A binder at this site on bacterial ferrous iron transport protein A faces a chemically mixed surface. A helix and a nearby strand present methionine, alanine, leucine and phenylalanine, interspersed with basic and polar side chains and backbone groups. Covering the nonpolar parts can pay, provided that polar groups stripped of water find new partners.

The target sequence was: MGDGLRSGDGLRSLAVGERASVIGFKEGTKHYRQKLLAMGLTPGAEITVVRVAPLGDPVEIKVRGFSLSLRKDEADALKIERLAP

The starting binder was a 117-residue nanobody: QVQLQESGGGLVQPGGSLRLSCAASGSISSIDVVGWYRQAPGKQREPVAISQLGEKDSYAEPVKGRFTISRDNAQNKVYLQMNSLKPEDTAVYYCWLLGPGSTPVSWGQGTQVTVSS

Predicted structure:
């Protein structure tokens, strides 16, 4: 099931330019959690979607002034909350 | 579990260059992510450079165009080439890596870089 929630859950549901805050990590993703935390994606971090690759898999985001590329599984491990424009 | 040892830090004048090395105790040829963080006195540890396997390298804005991360899989080393150094680059620099699968993140002990006249 790649689509669990309809209320803006999941980083990959965001459009380019949308902002969100990291609120945590989905269950069963602890090995992705270690990588995401090491890359600066900690609870409370604000992220902006910068680019979605032409094939839709890697997502480029900006966090803490740093541009990161996330694979589908990595992006899906994040719990996020959309921020108002 | 991979052990990491940084080296190459030191005292350098503004505009100078240093090359930091991070020696790994095991193979890094399949290491998913390697990176460098730095921590200046009284500041939070901040990312500097990240190399993800199969992806373009990423740099923090203050260092773009001046720093280059690289890997030497034959020697099991990760490097950070630092050019045009500025006093604000003064910090302890740490390397880290994440192996494939559920391998834990490994961190080094750090190497001091001081940029001063």
């Amino acid at each position: 099931m790649g689509d669990g929630l309809r209320s803006g859950d999941g980083l990959r549901s965001l459009a380019v330019g949308e902002r969100a805050s990291v609120i945590g990590f989905k269950e069963g993703t602890k090995h992705y959690r270690q990588k995401l935390l090491a890359m600066g994606l900690t609870p409370g971090a604000e992220i902006t979607v910068v680019r979605v690759a032409p094939l839709g898999d890697p997502v480029e985001i900006k966090v803490r002034g740093f541009s990161l590329s996330l694979r589908k599984d990595e992006a899906d491990a994040l719990k996020i909350e959309r921020l108002a424009p | 579990q991979v052990q990491l040892q940084e080296s190459g830090g030191g005292l350098v004048q503004p505009g100078g260059s240093l090359r930091l090395s991070c020696a790994a105790s095991g193979s890094i040829s399949s290491i998913d992510v390697v990176g460098w963080y730095r921590q200046a006195p009284g500041k939070q540890r901040e990312p500097v450079a990240i190399s993800q396997l199969g992806e373009k390298d990423s740099y923090a804005e203050p260092v773009k165009g001046r720093f280059t991360i690289s890997r030497d899989n034959a020697q099991n080393k990760v490097y950070l080439q630092m050019n045009s150094l500025k006093p604000e680059d003064t910090a302890v620099y740490y390397c880290w890596l994440l192996g494939p699968g559920s391998t834990p993140v490994s961190w080094g002990q750090g190497t001091q870089v001081t940029v001063s006249s």

Residues are numbered sequentially along each chain, with no antibody numbering scheme. All structures and binding effects described here were computed, and none was measured. Each variant was built on the best design so far, the working design, and compared with it. At first that was the starting nanobody, which could not be placed on the target with confidence.

Q52S, in the binder's CDR2, seemed to diminish predicted affinity. Serine kept a polar group but gave up most of glutamine's reach. Neither version had a reliable pose, so no particular contact could be blamed, and Q52 stayed.

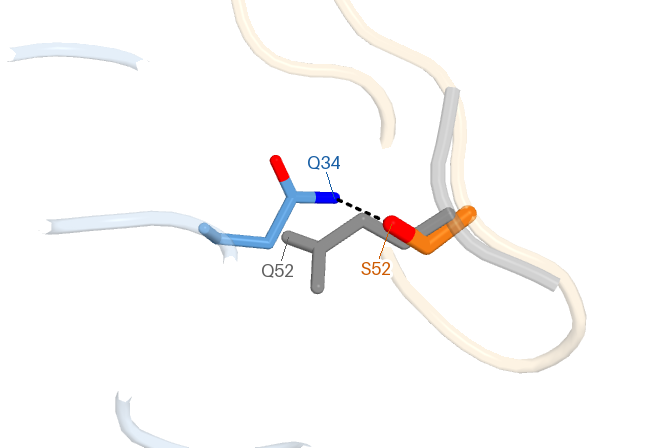
The Q52S swap near target Q34, with the old binder laid onto the new pose, the old side chain in gray, the new one in orange and target residues in blue. Here and below, any dashes link polar atoms that lie close in one sampled model; the text counts only contacts that most of the models share.

For the binder carrying Q52A, predicted association with the target was disfavored relative to the working design. The pose again remained uncertain. Both short replacements had now fared poorly, suggesting that glutamine's length or its amide was useful.

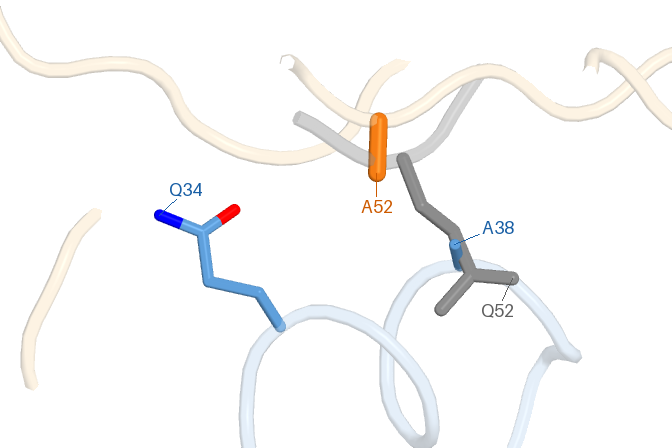
The Q52A swap near target Q34 and A38, with the old binder laid onto the new pose.

In the Y59K variant, also in CDR2, modelled recognition of the target was about equal to that of the working design. The lysine could be located at the fringe of target G65 and F66, but it only brushed them. Trading an aromatic ring for a positive charge brought no clear benefit, and the swap was not kept.

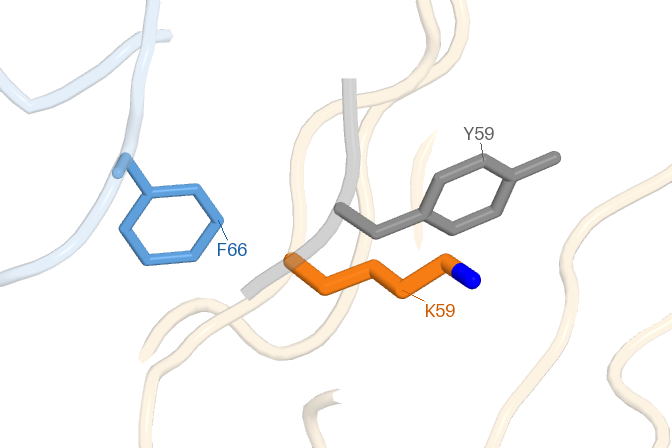
The Y59K swap beside target F66.

V34T, in CDR1, was predicted to make the binder far more potent at binding the target. The nanobody now had a credible pose, although its T34 made no persistent contact with the target. Threonine is nearly the same shape as valine, with a hydroxyl replacing a methyl, so it may have acted within the nanobody, perhaps by settling neighboring interface residues. This became the working design.

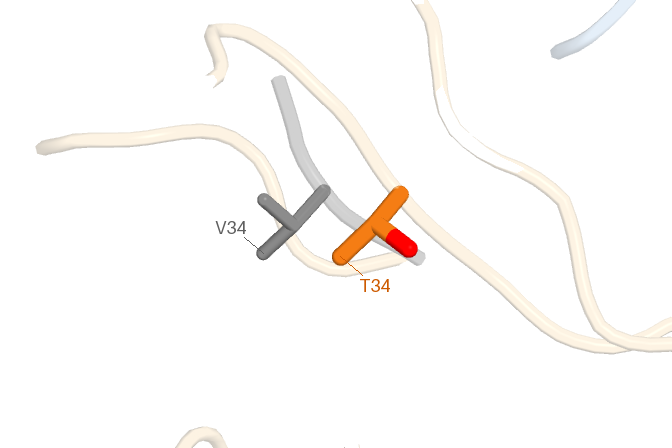
The V34T swap, with no target residue close enough to be drawn.

Q52L appeared to diminish computed affinity sharply. In the working design, binder Q52 lay against target M39 and hydrogen-bonded to the backbone of target S69; with leucine, no dependable pose remained. Leucine could in principle cover a methionine, but its side chain cannot form that bond. Serine, alanine and leucine all lack the amide at the end of a long arm, which was probably what this position needed.

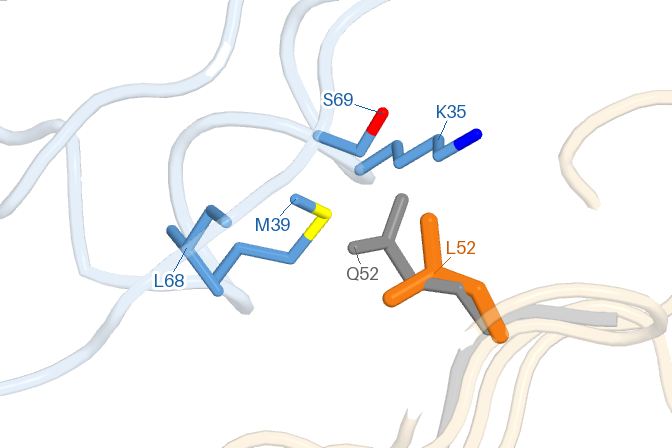
The Q52L swap laid onto the earlier design's pose, with target K35, M39, L68 and S69.

With G99L, in CDR3, association was predicted to be favored over the working design. Neither glycine nor leucine engaged the target consistently, but the binder's framework residue Y37 gained a hydrogen bond to the backbone of target L37. Replacing glycine restricts a loop's freedom, which might have adjusted how the binder sat against the helix. L99 was carried forward alongside T34.

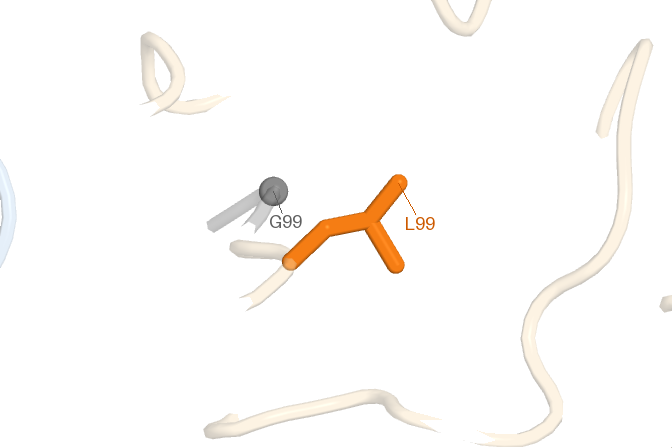
The G99L swap, with the old binder laid onto the new pose and no target residue close enough to be drawn.

In the Y59N variant, predicted recognition was essentially unchanged. Asparagine grazed target G65 and F66 just as tyrosine had. The ring evidently contributed little at this edge of the interface, but the small amide offered no advantage, so Y59 remained.

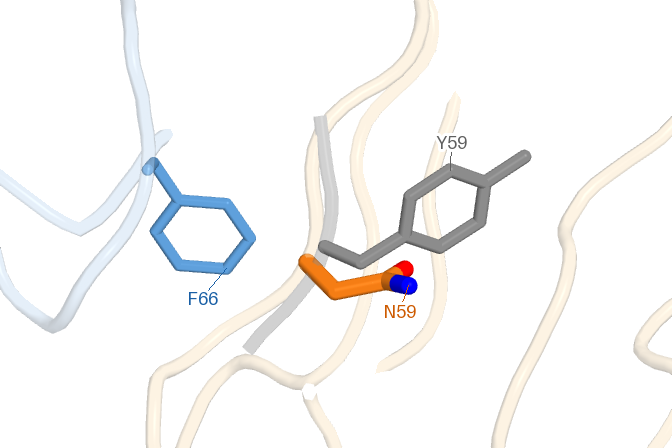
The Y59N swap beside target F66.

T34V, which restored the original CDR1 residue, left the binder much less potent in the prediction. Neither side chain had a lasting contact with the target, so direct contacts did not explain the drop. The reversal did show that threonine still mattered with L99 present, and T34 was retained.

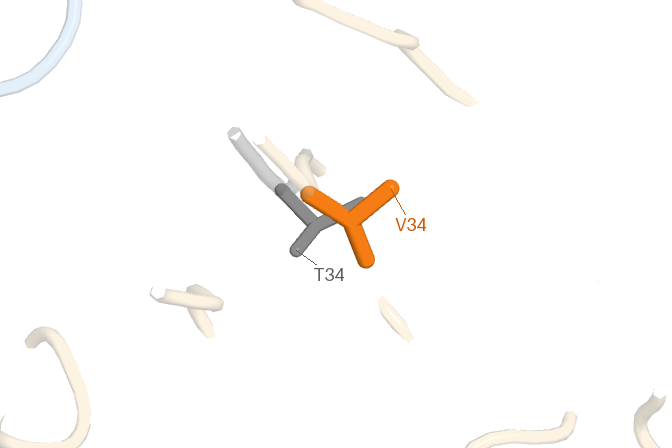
The T34V swap, with no target residue close enough to be drawn.

Y59R seemed to lower modelled affinity. Arginine, like the tyrosine it replaced, only skimmed target G65 and F66, leaving no obvious structural cause. Positive charge alone was a weak explanation, since lysine had been tolerated here, albeit in the starting design. The swap was dropped.

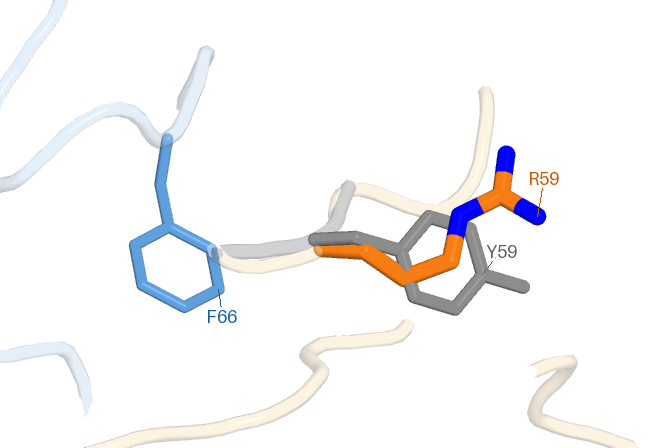
The Y59R swap beside target F66.

For the binder carrying D32Q, in CDR1, computed association was strongly disfavored. Binder D32 had formed a salt bridge with target K35 while sitting near the like charge of target E74. Neutral glutamine removed that possible repulsion, but it also lost the bridge and found no regular partner. The attraction to the lysine apparently outweighed the cost of the nearby glutamate, and D32 stayed.

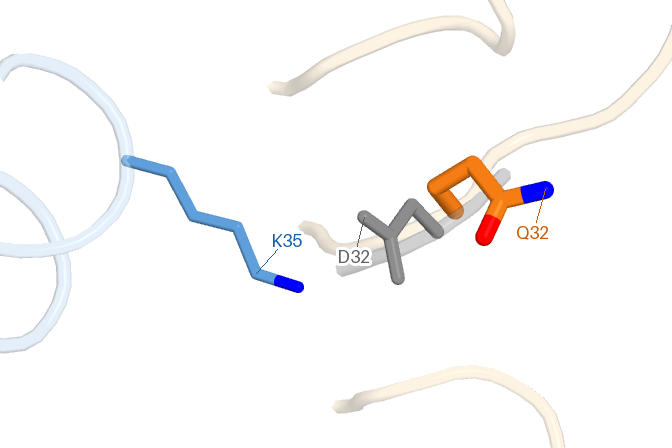
The D32Q swap with target K35.

In the I50A variant, in CDR2, predicted recognition was far poorer than in the working design. Binder I50 had nestled against target M39, F66 and L68, spanning the nonpolar surface between helix and strand. With alanine, the binder could no longer be placed reliably. A lone methyl group presumably left too much of that patch uncovered, and isoleucine was kept.

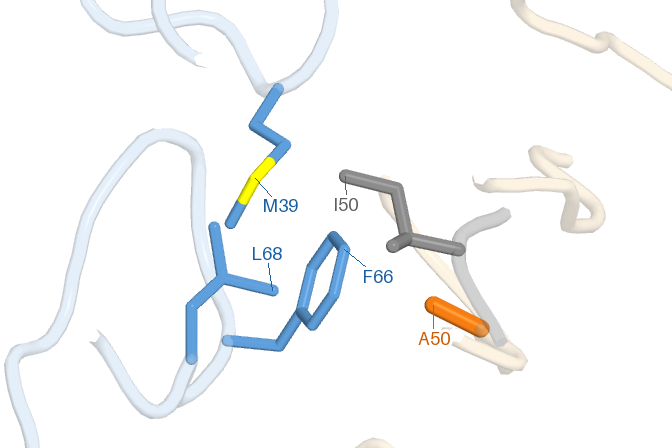
The I50A swap with target M39, F66 and L68.

Y59W was predicted to render the binder less potent. Tryptophan still made only glancing contact with target G65 and F66, but the interface shifted elsewhere. Binder D32 leaned on target K35, binder Q52 hydrogen-bonded to that lysine, and binder E55 gained a salt bridge with target R71. Meanwhile binder Y37 lost its bond to the target L37 backbone, binder I50 left target L68, and binder W107 left target A38. The new interactions apparently did not repay those losses, and Y59 stayed.

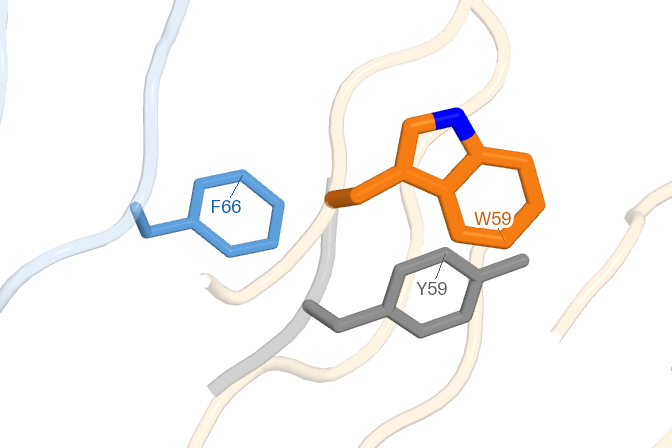
The Y59W swap beside target F66.

W96V, in CDR3, seemed to reduce predicted affinity greatly. The binder's indole had covered target A38 and M39, whereas valine held no stable contact. Binder Y37 also lost both its backbone bond to target L37 and its contact with target A38. Binder D32 and Q52 made additional contacts with target K35, and D32 moved clear of target E74, without rescuing the variant. This stretch of helix probably needed a broad nonpolar side chain, and W96 was retained.

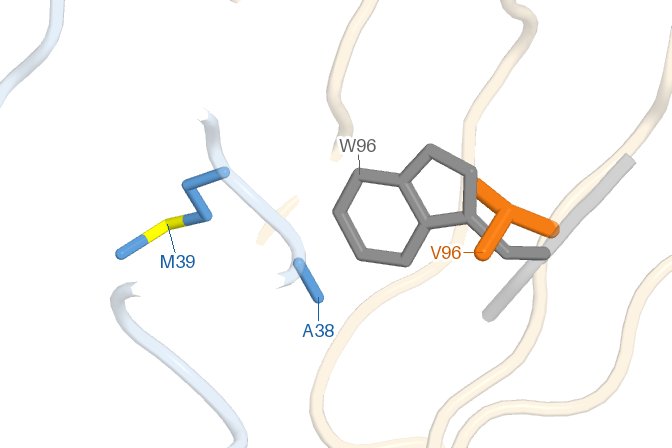
The W96V swap with target A38 and M39.

With T103S, in CDR3, modelled association was on par with the working design. Neither residue touched the target consistently, and serine preserved the hydroxyl while shedding only a methyl. That methyl seemed to matter little in this design, which kept its T103.

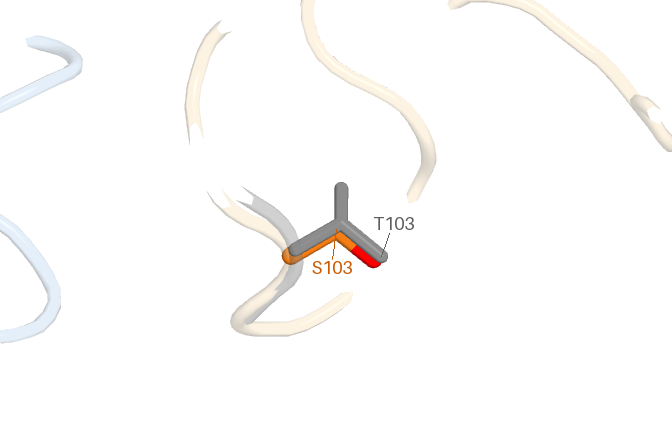
The T103S swap, with no target residue close enough to be drawn.

In the S58I variant, in CDR2, computed recognition was much poorer. Binder S58 had rested against target F66 and hydrogen-bonded to the backbone of target S67; with isoleucine, the pose became uncertain. Although a nonpolar side chain might seem a good neighbor for phenylalanine, its branched bulk probably obstructed the close approach to the strand. The swap was discarded.

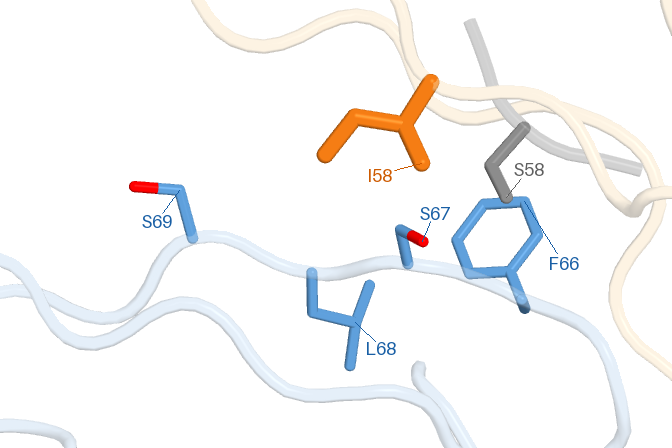
The S58I swap with target F66, S67, L68 and S69.

V33Y, in CDR1, was expected from the model to leave the binder far less potent. Binder V33 had fitted against target K35 and M39, and tyrosine left no trustworthy pose. The likeliest reading was that a space suited to a compact nonpolar side chain could not take a large ring, so V33 stayed.

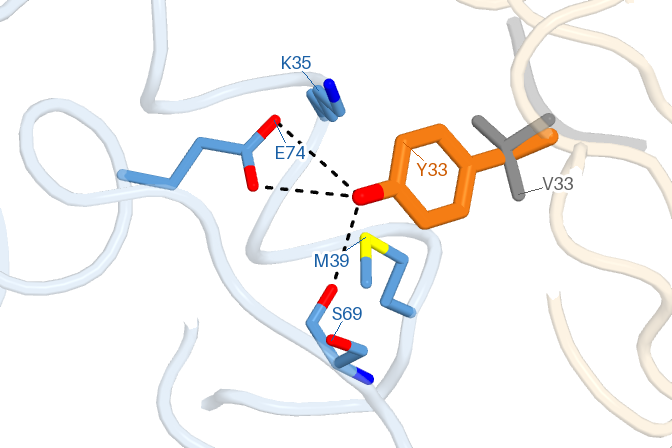
The V33Y swap with target K35, M39, S69 and E74.

V105N, in CDR3, appeared to cut predicted affinity steeply. Binder V105 had lain against target Q34 and A38, with its backbone hydrogen-bonded to Q34; asparagine only brushed the pair. Binder Y37 and E55 also lost their bonds to target L37 and S69, respectively. Binder Q52 gained a bond to target K35, binder L98 reached target Q34, and binder D32 drew away from target E74, but these changes did not compensate. Valine was kept, its nonpolar fit probably being what held the backbone in bonding position.

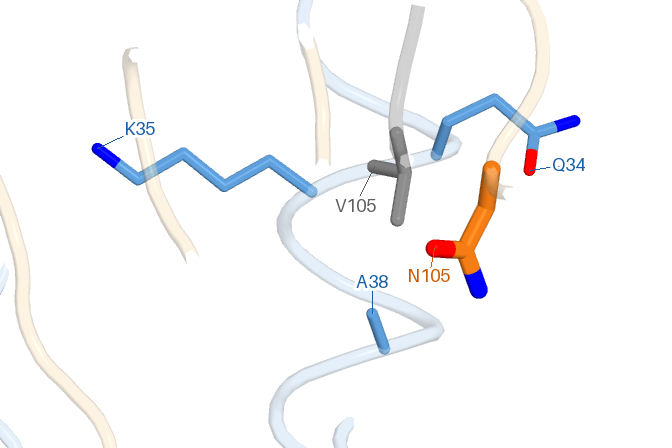
The V105N swap with target Q34, K35 and A38.

For the binder carrying S58K, predicted association was heavily disfavored. Lysine preserved both the contact with target F66 and the bond to the target S67 backbone, yet binder V33 lost touch with target M39, and binder E55 no longer rested against target S69. Together with the isoleucine result, this suggested that extra bulk here disturbed the wider fit even when local contacts survived. S58 remained.

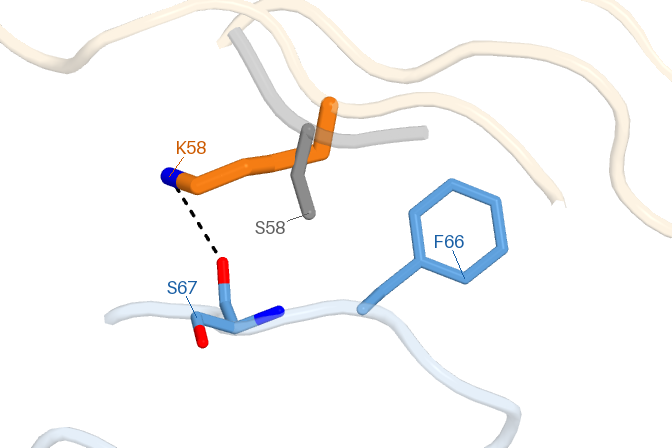
The S58K swap with target F66 and S67.

In the P104T variant, in CDR3, modelled recognition was improved over the working design. Threonine, like proline, merely grazed target Q34, but the neighboring binder residue T103 now settled against target H31. Removing proline's ring may have freed the loop to lie closer to the helix. This swap was kept.

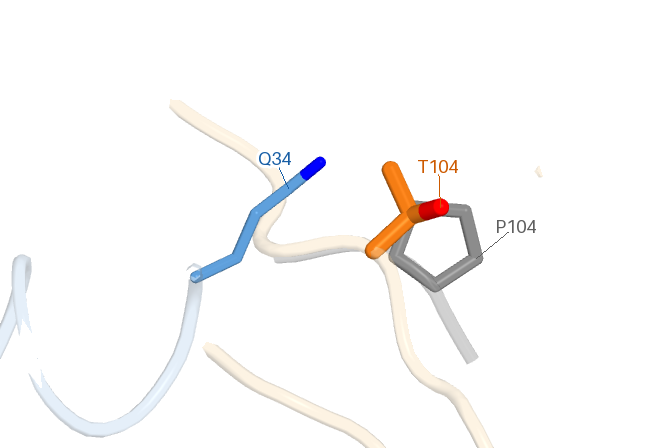
The P104T swap beside target Q34.

The best design overall was therefore V34T/G99L/P104T, with a confidently modelled interface and predicted binding far better than at the start.

Its sequence was: QVQLQESGGGLVQPGGSLRLSCAASGSISSIDVTGWYRQAPGKQREPVAISQLGEKDSYAEPVKGRFTISRDNAQNKVYLQMNSLKPEDTAVYYCWLLLPGSTTVSWGQGTQVTVSS

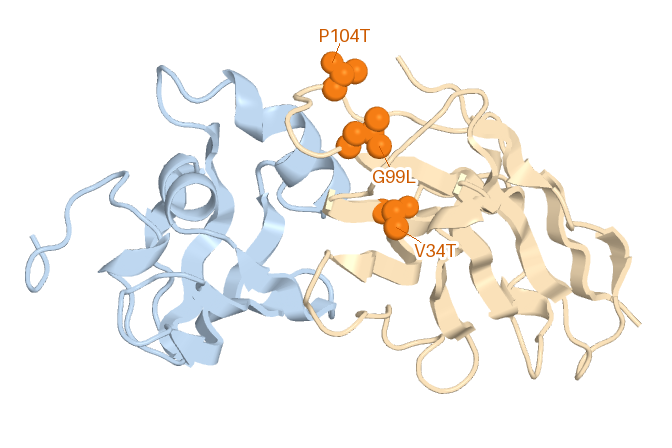
The whole final complex, with the target in pale blue, the binder in pale orange and the side chains that differ from the start as orange spheres.

The predictions favored a binder that covered the target's nonpolar patch with closely matched side chains: I50 across target M39, F66 and L68, the broad W96 over target A38 and M39, compact V33 against target K35 and M39, and V105 against target Q34 and A38. Around these, they favored an acid at binder position 32 for target K35, glutamine at 52 to reach the target S69 backbone, and a small serine at 58 beside the target S67 backbone.

Other binder residues completed the final interface but were never varied. Y37 now bonded to the backbone of target A38, P47 met target R64 and F66, E55 bonded to target S69, A60 touched target F66, and L98 lay against target K35.

The predicted gains came from threonine at binder positions 34 and 104 and leucine at 99, none with substantial target contact of its own, so they probably worked by positioning other residues. Binder position 59 offered no gain, and arginine and tryptophan were disfavored there. Above all, the predictions argued against shrinking binder I50 or W96, enlarging V33 or S58, neutralizing D32, removing the amide of Q52, putting asparagine in place of V105, or returning T34 to valine.